# Editing a nanobody against an Asp23/Gls24 family protein

The starting design is a 114-residue nanobody that sits across a helix and a neighbouring strand of its target, an Asp23/Gls24 family envelope stress response protein from Chloroflexota. Every structure and binding effect described here is inferred by computation, and none is observed experimentally.

Target sequence: MEEKLGKVTIAPNVLVTIVQKTAGAVPGVARLCDRTPGVKRLLGLHTRGQGVEVHILDRTVAVDVYLIAERDVDLLQMGRQVQHDVTRAIEDIVGMSVREVNVHIEDVVTQLPGLERETDQAAR

Starting nanobody: QVQLVESGGGLVQAEGSLRLSCLVSGDLFSRGSMGWYRQAPGKQREFVARINDEGSTDYADSVRGRFTISKDNSKKTLYLQMGSLQPEDTAVYYCRLSYLDSYWGQGTQVTVSS

A model of the two together, with the target as the first chain:
């Protein structure tokens, strides 16, 4: 496709936002972690937001997602769904190639009958 | 602060229809993804349908073709149009909004009689 209007660039923070929205929407994901452990890479552009780290190198993208899962969820199936949905979102919406999506399930919430109605941090 | 309030549940006969609404207070409606879940007595809460910011939808196999999820951004309201209802659809239906965290409504009871 020929472009005659100049250049369109996508800020790395847009990728973080896309990943956050996509991963959070997967059934079985309760929330993204408040903090993400840093992953240092020697080359490329690194950016991060809540629960997400993105590394861009040579027009390819590596993603790390840190999440907390719902109780009584098939964790491996949920993780694979996160991988699939995030890959699809980046490739379809942004048009960049995805090298890997690493899903880190850091904890599982407890949802006893009635407890979800209590005012806890997850409800806010 | 975000609050989700479901409405539109009730008793309906098999093969009937019902439309659920979920009103969202707060600013996250346009920024998050939304969905419907349900929990029948003695069962785990299960996914029913979801819709993202761009309007792309996904459905559980058990409801595909019978239920339609939609939203109205101006009213900050999520909808679930339920058709061809069966007794197996009896459950408490919950609205979910997700961005960085999950927000849940209190649920609305749907009961489908034979």
């Amino acid at each position: 496709m020929e472009e005659k209007l100049g250049k369109v660039t996508i800020a790395p923070n847009v990728l973080v936002t896309i990943v956050q929205k996509t991963a959070g929407a997967v059934p079985g994901v309760a929330r993204l972690c408040d903090r993400t452990p840093g992953v240092k890479r020697l080359l490329g552009l690194h950016t991060r937001g809540q629960g997400v780290e993105v590394h861009i190198l040579d027009r390819t993208v590596a993603v790390d997602v840190y999440l907390i899962a719902e109780r009584d969820v098939d964790l491996l199936q949920m993780g694979r769904q996160v991988q699939h949905d995030v890959t699809r979102a980046i490739e379809d919406i942004v048009g960049m190639s995805v090298r890997e999506v690493n899903v880190h399930i850091e904890d599982v919430v407890t949802q006893l009958p009635g407890l979800e109605r209590e005012t806890d941090q997850a409800a806010r | 602060q975000v609050q989700l309030v479901e409405s539109g549940g009730g008793l309906v006969q098999a093969e009937g229809s019902l439309r659920l609404s979920c009103l969202v207070s707060g600013d996250l409606f346009s920024r998050g993804s939304m969905g419907w879940y349900r929990q029948a007595p003695g069962k785990q809460r299960e996914f029913v349908a979801r819709i993202n910011d761009e309007g792309s939808t996904d459905y559980a196999d058990s409801v595909r073709g019978r239920f339609t999820i939609s939203k109205d951004n101006s009213k900050k309201t999520l909808y679930l149009q339920m058709g061809s209802l069966q007794p197996e659809d009896t459950a408490v239906y919950y609205c979910r909004l997700s961005y960085l965290d999950s927000y849940w409504g209190q649920g609305t009871q749907v009961t489908v009689s034979s």

Numbering runs sequentially along each chain, without an antibody numbering scheme.

The nanobody's CDR3 loop follows the target strand, with main-chain hydrogen bonds from binder Leu100 to target Leu32 and from binder Ser102 to target Ala30. CDR1 and CDR2 meet the helix around target Lys21 and Ala25. From the framework, binder Phe47 rests on target Pro27 and binder Gln44 on target Asp72.

All edits are to the nanobody. Each variant is made from, and compared with, the parent, meaning the best design so far.

## Ser102Asn

Q: Could you tell me whether Ser102Asn improves predicted affinity?

A: No, predicted affinity drops sharply, and the parent stays. In CDR3, Ser102 hydrogen-bonds to the backbone of target Ala30 through both its main chain and its hydroxyl. With asparagine, no reliable pose emerges. An amide probably cannot reproduce the short hydroxyl's geometry against the strand.

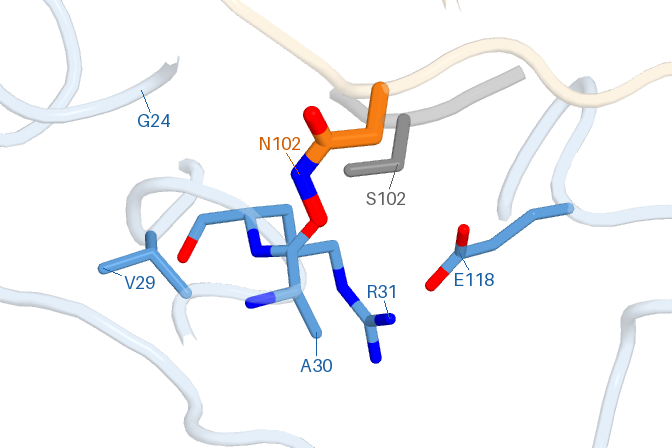
Ser102Asn near target Val29, Ala30 and Arg31, with the old side chain gray, the new one orange and target residues blue. In every panel, a dashed line is a polar contact in that particular model; the discussion ignores those that don't recur across predictions.

## Arg50Phe and Glu54Lys

Q: Hypothetically, would Arg50Phe with Glu54Lys make binding worse or better?

A: Much worse, by prediction, so neither edit is kept. In CDR2, Arg50 hydrogen-bonds to the backbone of target Ala25 and forms a salt bridge with target Asp85, while Glu54 only grazes target Ile93. The variant's placement is uncertain. Phenylalanine can make neither of arginine's polar interactions, which makes it the likelier cause, but the edits are not separated.

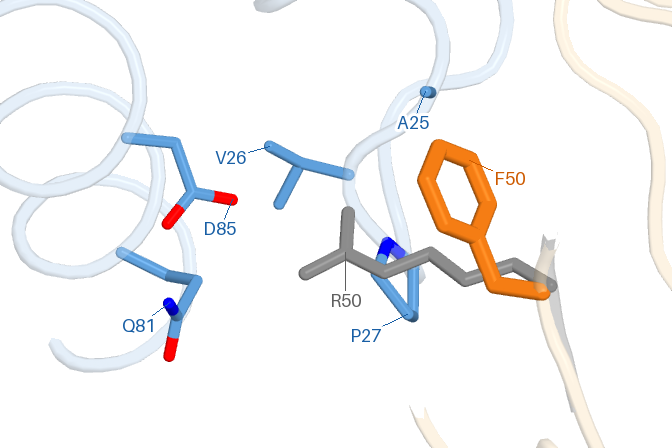
Arg50Phe near target Ala25, Pro27 and Asp85.

## Asp53Glu and Ser102Arg

Q: Can you explain what Asp53Glu with Ser102Arg does to binding?

A: The pair is predicted to impair binding and is dropped. In CDR2, Glu53 preserves the aspartate's salt bridge with target Lys21 and adds packing against it. Arg102 lies against target Ala30 and Glu70, forming a salt bridge with the latter, but loses the serine's hydrogen bonds to Ala30. The pose shifts, and binder Arg96 lets go of target Gly24. The new charge pair may not repay the lost backbone bonds, though either edit could contribute.

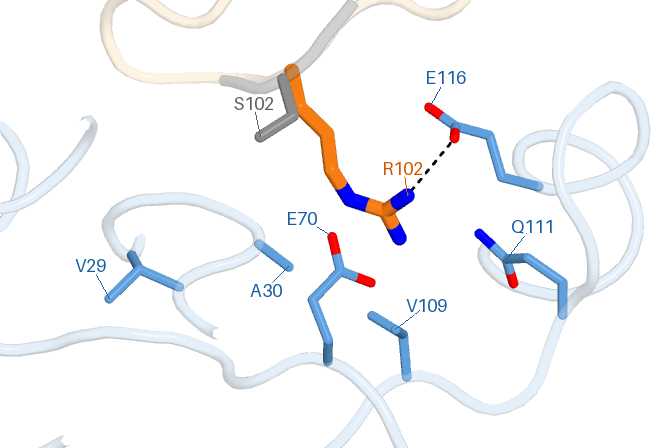
Ser102Arg near target Val29, Ala30 and Glu70.

## Glu54Asp

Q: I was wondering, does Glu54Asp make this a weaker binder?

A: Not weaker, just about equivalent in the prediction, so the parent stays. The shorter acid gives up a marginal touch on target Ile93 and has no consistent partner, and the pose moves. That peripheral contact seems to matter little.

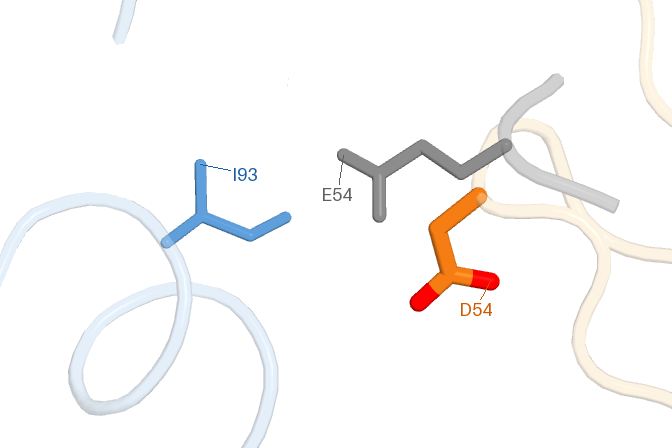
Glu54Asp near target Ile93.

## Arg96Lys and Tyr103Trp

Q: What is the binding outcome of Arg96Lys with Tyr103Trp?

A: A predicted improvement, and both CDR3 edits enter the new parent. Arg96 hydrogen-bonds to the backbone of target Gly24 and Val29. Lysine keeps only the Val29 bond but gains a salt bridge with target Glu70. Tyr103 has no lasting contact, whereas tryptophan brushes target Arg117.

As the pose shifts, binder Trp104 settles on target Pro113, and binder Arg31 loses its backbone hydrogen bond to target Lys21. The salt bridge and the added packing are both plausible reasons for the gain, so neither edit can take the credit alone.

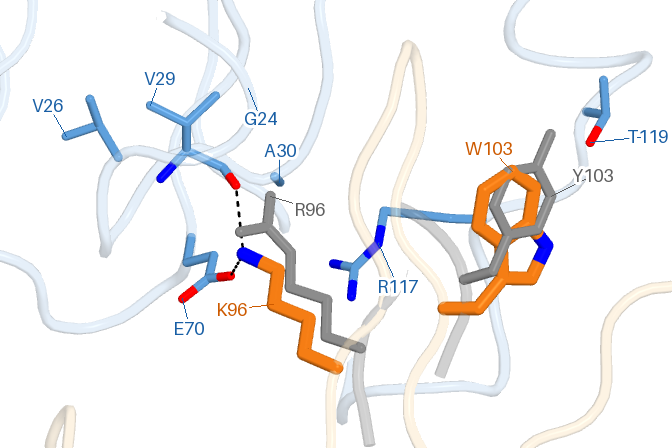
Arg96Lys and Tyr103Trp near target Gly24, Val29, Glu70 and Arg117.

## Ser33Gly

Q: Is Ser33Gly likely to be harmful to binding?

A: Yes, it is predicted to be very harmful and is not kept. Ser33 in CDR1 packs against Ala25 of the target helix, and the glycine variant finds no dependable pose. Removing the side chain probably leaves a gap and may loosen the loop.

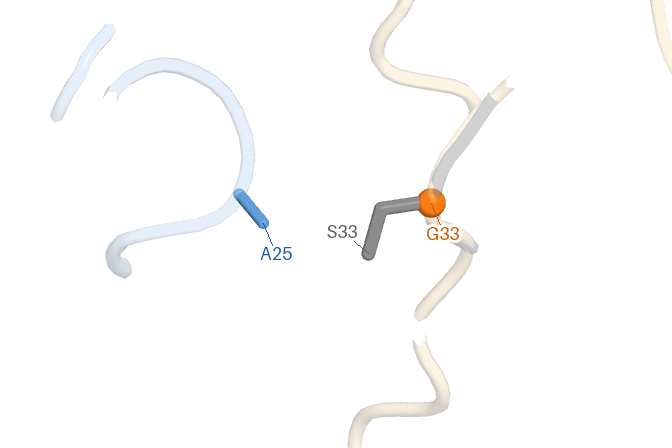
Ser33Gly near target Ala25.

## Asp53Tyr

Q: Would you kindly tell me whether Asp53Tyr improves affinity?

A: Yes, predicted affinity improves, and this variant becomes the parent. Tyrosine trades the salt bridge with target Lys21 for packing against the same residue, and binder Arg31 regains its backbone hydrogen bond to that lysine. A lysine has a long hydrocarbon stem beneath its charge. Covering it with a ring may be worth more than a salt bridge that must compete with water.

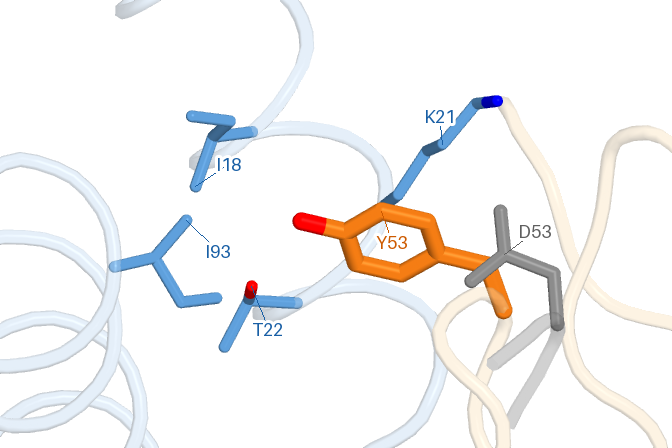
Asp53Tyr near target Ile18, Lys21, Thr22 and Ile93.

## Lys96His and Leu100Met

Q: Would Lys96His with Leu100Met make binding worse or better?

A: Far worse in the model, and both are discarded. Lys96 links target Val29 and Glu70, while Leu100 packs against target Gln20 and Gln50 and pairs its backbone with target Leu32. The variant cannot be placed with confidence. Histidine is shorter than lysine and mostly uncharged, and methionine is more flexible than leucine, so either could be responsible.

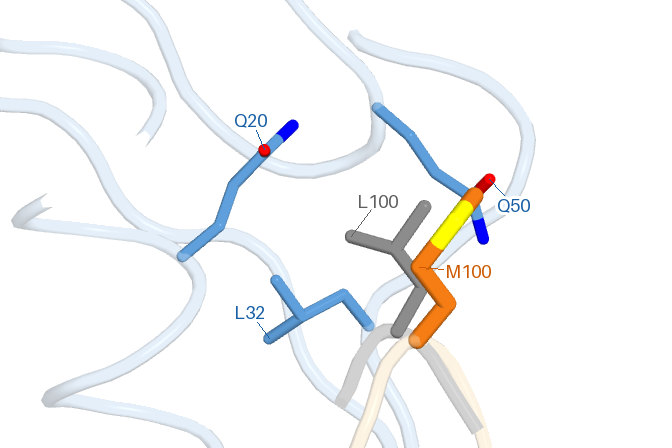
Leu100Met near target Gln20, Leu32 and Gln50.

## Lys96Tyr

Q: What does Lys96Tyr do to binding?

A: It severely impairs predicted binding, and Lys96 stays. No trustworthy pose remains. Tyrosine cannot form the salt bridge with target Glu70, and its rigid ring may struggle to reach the backbone of target Val29. The site appears to prefer a long, flexible, positive side chain.

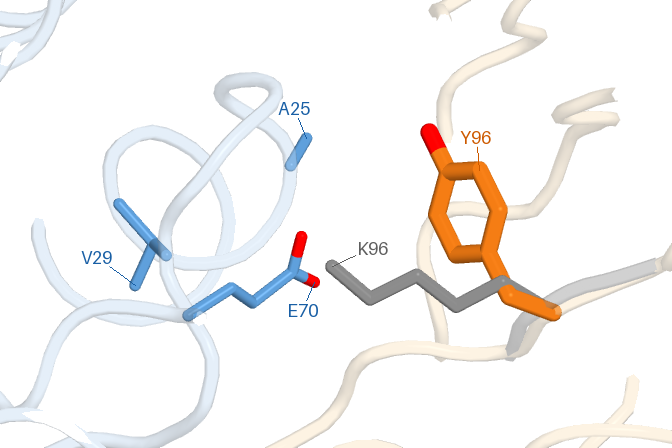
Lys96Tyr near target Ala25, Val29 and Glu70.

## Ser98Asn

Q: Might you tell me if Ser98Asn makes this a weaker binder?

A: Yes, it is expected to be much weaker, and the parent stands. Ser98 in CDR3 hydrogen-bonds to the backbone of target Gly24, and with asparagine the docking becomes uncertain. Glycine lets a partner come very close to the helix, which may leave room for a hydroxyl but not a larger amide.

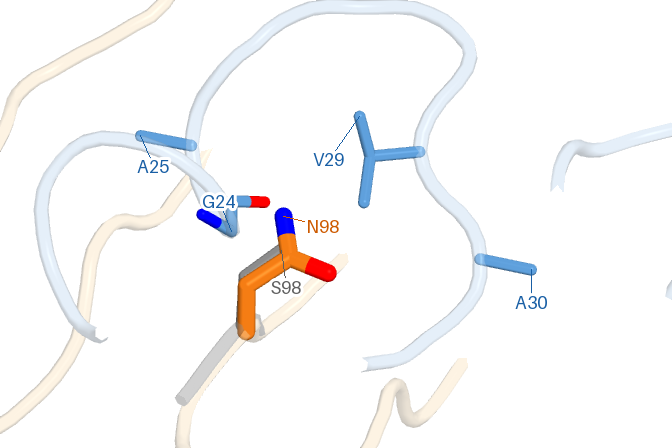
Ser98Asn near target Gly24, Ala25 and Val29.

## Asn52Asp

Q: What is the binding outcome of Asn52Asp?

A: A large predicted reduction, so Asn52 is retained. This CDR2 asparagine only skims target Ala25. Aspartate packs against it, and binder Arg50 gains a contact with target Pro27. These contacts do not explain the loss, although placing a charge against a nonpolar alanine could be costly.

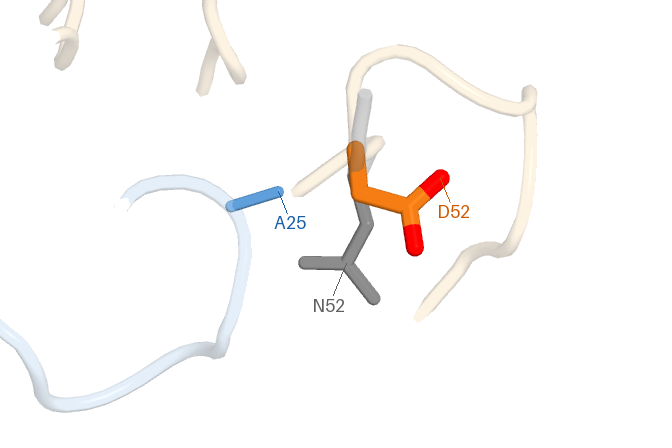
Asn52Asp near target Ala25.

## Arg31Pro and Ser98Pro

Q: Is Arg31Pro with Ser98Pro likely to harm binding?

A: Yes, the predicted harm is severe, and neither is kept. Binder Arg31 in CDR1 makes a backbone hydrogen bond to target Lys21, and Ser98 bonds to target Gly24. The double variant has no well-defined pose. Proline restricts the main chain and offers neither a backbone NH nor a hydroxyl, so it could disturb either loop.

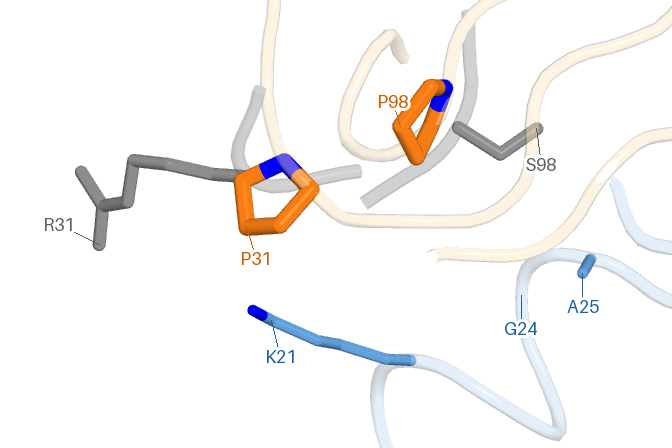
Arg31Pro and Ser98Pro near target Lys21, Gly24 and Ala25.

## Asp101Met

Q: Could you tell me whether Asp101Met improves affinity?

A: No, computed affinity falls steeply, and the parent is unchanged. Asp101 in CDR3 packs against the target's Arg31, and the methionine variant lacks a convincing pose. Although no salt bridge is modelled here, a negative charge may suit the neighbouring arginine better than a hydrophobic chain does.

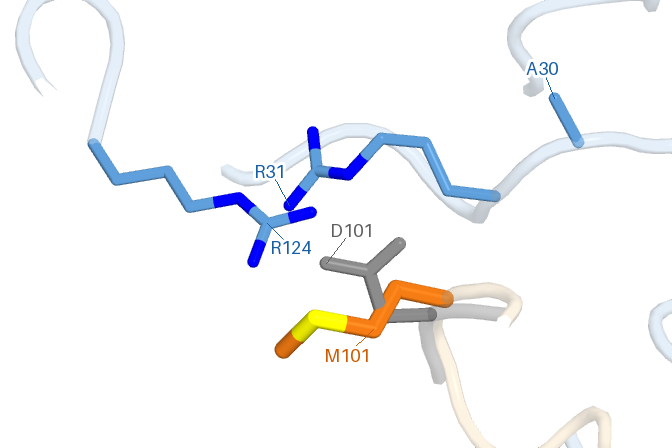
Asp101Met near target Ala30, Arg31 and Arg124.

## Tyr53Phe

Q: Hypothetically, would Tyr53Phe make binding worse or better?

A: Better, by prediction, and it becomes the parent. The ring still packs on target Lys21 and now also meets target Ile18. Only a hydroxyl is removed, which suggests that this patch of helix prefers a wholly nonpolar ring.

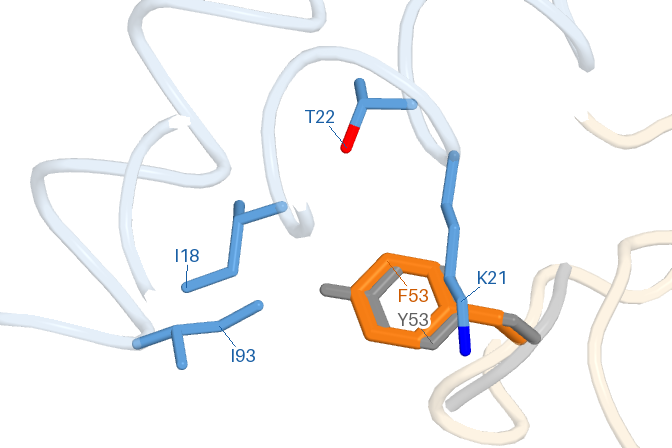
Tyr53Phe near target Ile18, Lys21, Thr22 and Ile93.

## Phe53Gln

Q: Can you explain what Phe53Gln does to binding?

A: It greatly impairs modelled binding, so Phe53 stays. The variant's pose is unreliable. Glutamine offers neither a ring to cover target Ile18 and Lys21 nor the charge with which aspartate and glutamate pair with that lysine, which may explain the loss.

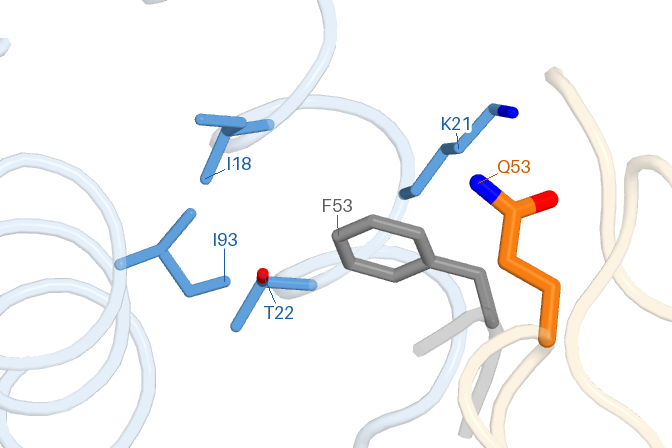
Phe53Gln near target Ile18, Lys21, Thr22 and Ile93.

## Ser102Tyr

Q: I was wondering, does Ser102Tyr make this a weaker binder?

A: Yes, far weaker by prediction, and it is set aside. The binder no longer docks with any certainty. Tyrosine has a hydroxyl, but probably holds it too far out to replace serine's bond to the backbone of target Ala30. Together with the asparagine and arginine variants, this points to a need for serine's particular geometry.

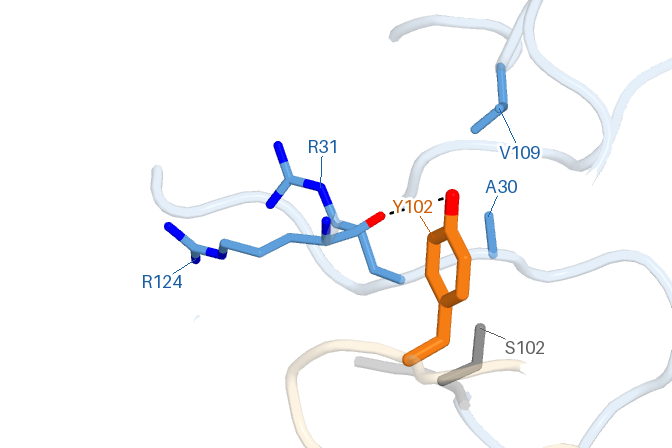
Ser102Tyr near target Ala30, Arg31 and Val109.

## Asp101Tyr

Q: What is the binding outcome of Asp101Tyr?

A: A large predicted reduction, and Asp101 remains. A ring can in principle stack on an arginine such as the target's Arg31, yet no credible pose results. Like methionine, tyrosine is larger and uncharged. Aspartate's charge, its size or its influence on loop shape may be what matters.

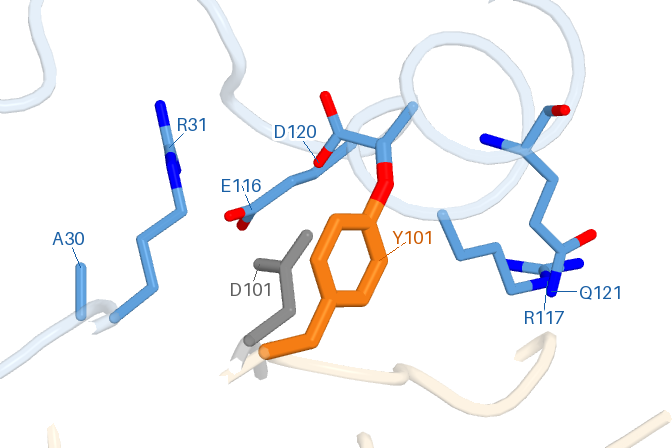
Asp101Tyr near target Ala30, Arg31 and Arg117.

## The resulting design

The best design overall is the Tyr53Phe variant, which differs from the start by Asp53Phe, Arg96Lys and Tyr103Trp. It is predicted to bind far better than the starting nanobody, with a confidently modelled interface. Framework contacts now include binder Tyr37 on target Pro27, and binder Arg45 and Trp104 on target Pro113.

Final nanobody: QVQLVESGGGLVQAEGSLRLSCLVSGDLFSRGSMGWYRQAPGKQREFVARINFEGSTDYADSVRGRFTISKDNSKKTLYLQMGSLQPEDTAVYYCKLSYLDSWWGQGTQVTVSS

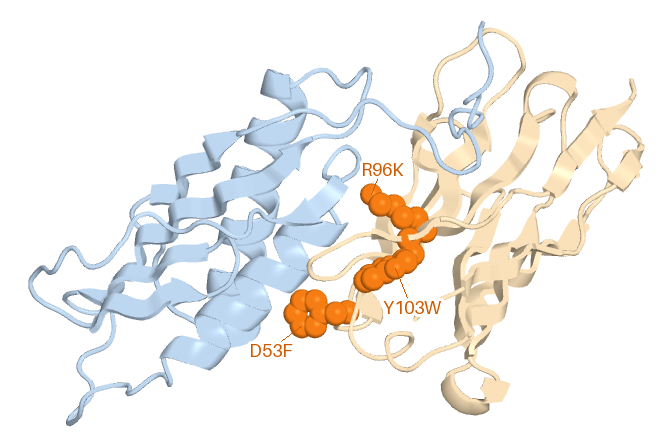
The whole final complex, with the target pale blue, the binder pale orange and side chains that differ from the start as orange spheres.

## What this target wants from a binder

The predictions favor a CDR3 that keeps its backbone pairing with target Ala30 and Leu32. They favor small hydroxyl side chains close to the target's main chain, with binder Ser102 at Ala30 and binder Ser98 at Gly24. Binder Ser33 should keep its packing on target Ala25, and binder Asp101 its place beside the target's Arg31.

At binder position 53, a nonpolar aromatic ring over target Ile18 and Lys21 fares best. At binder position 96, a long positive side chain is favored, with lysine reaching target Val29 and Glu70, although its gain is seen only together with Trp103. Binder Arg50 and Leu100 are sensible to retain, but each is changed only as part of a pair. Binder position 54 tolerates either acid.

The predictions argue against larger replacements for the serines at binder positions 98 and 102, glycine at 33, aspartate at 52, glutamine at 53, tyrosine at 96, bulky uncharged residues at 101, and paired prolines at 31 and 98.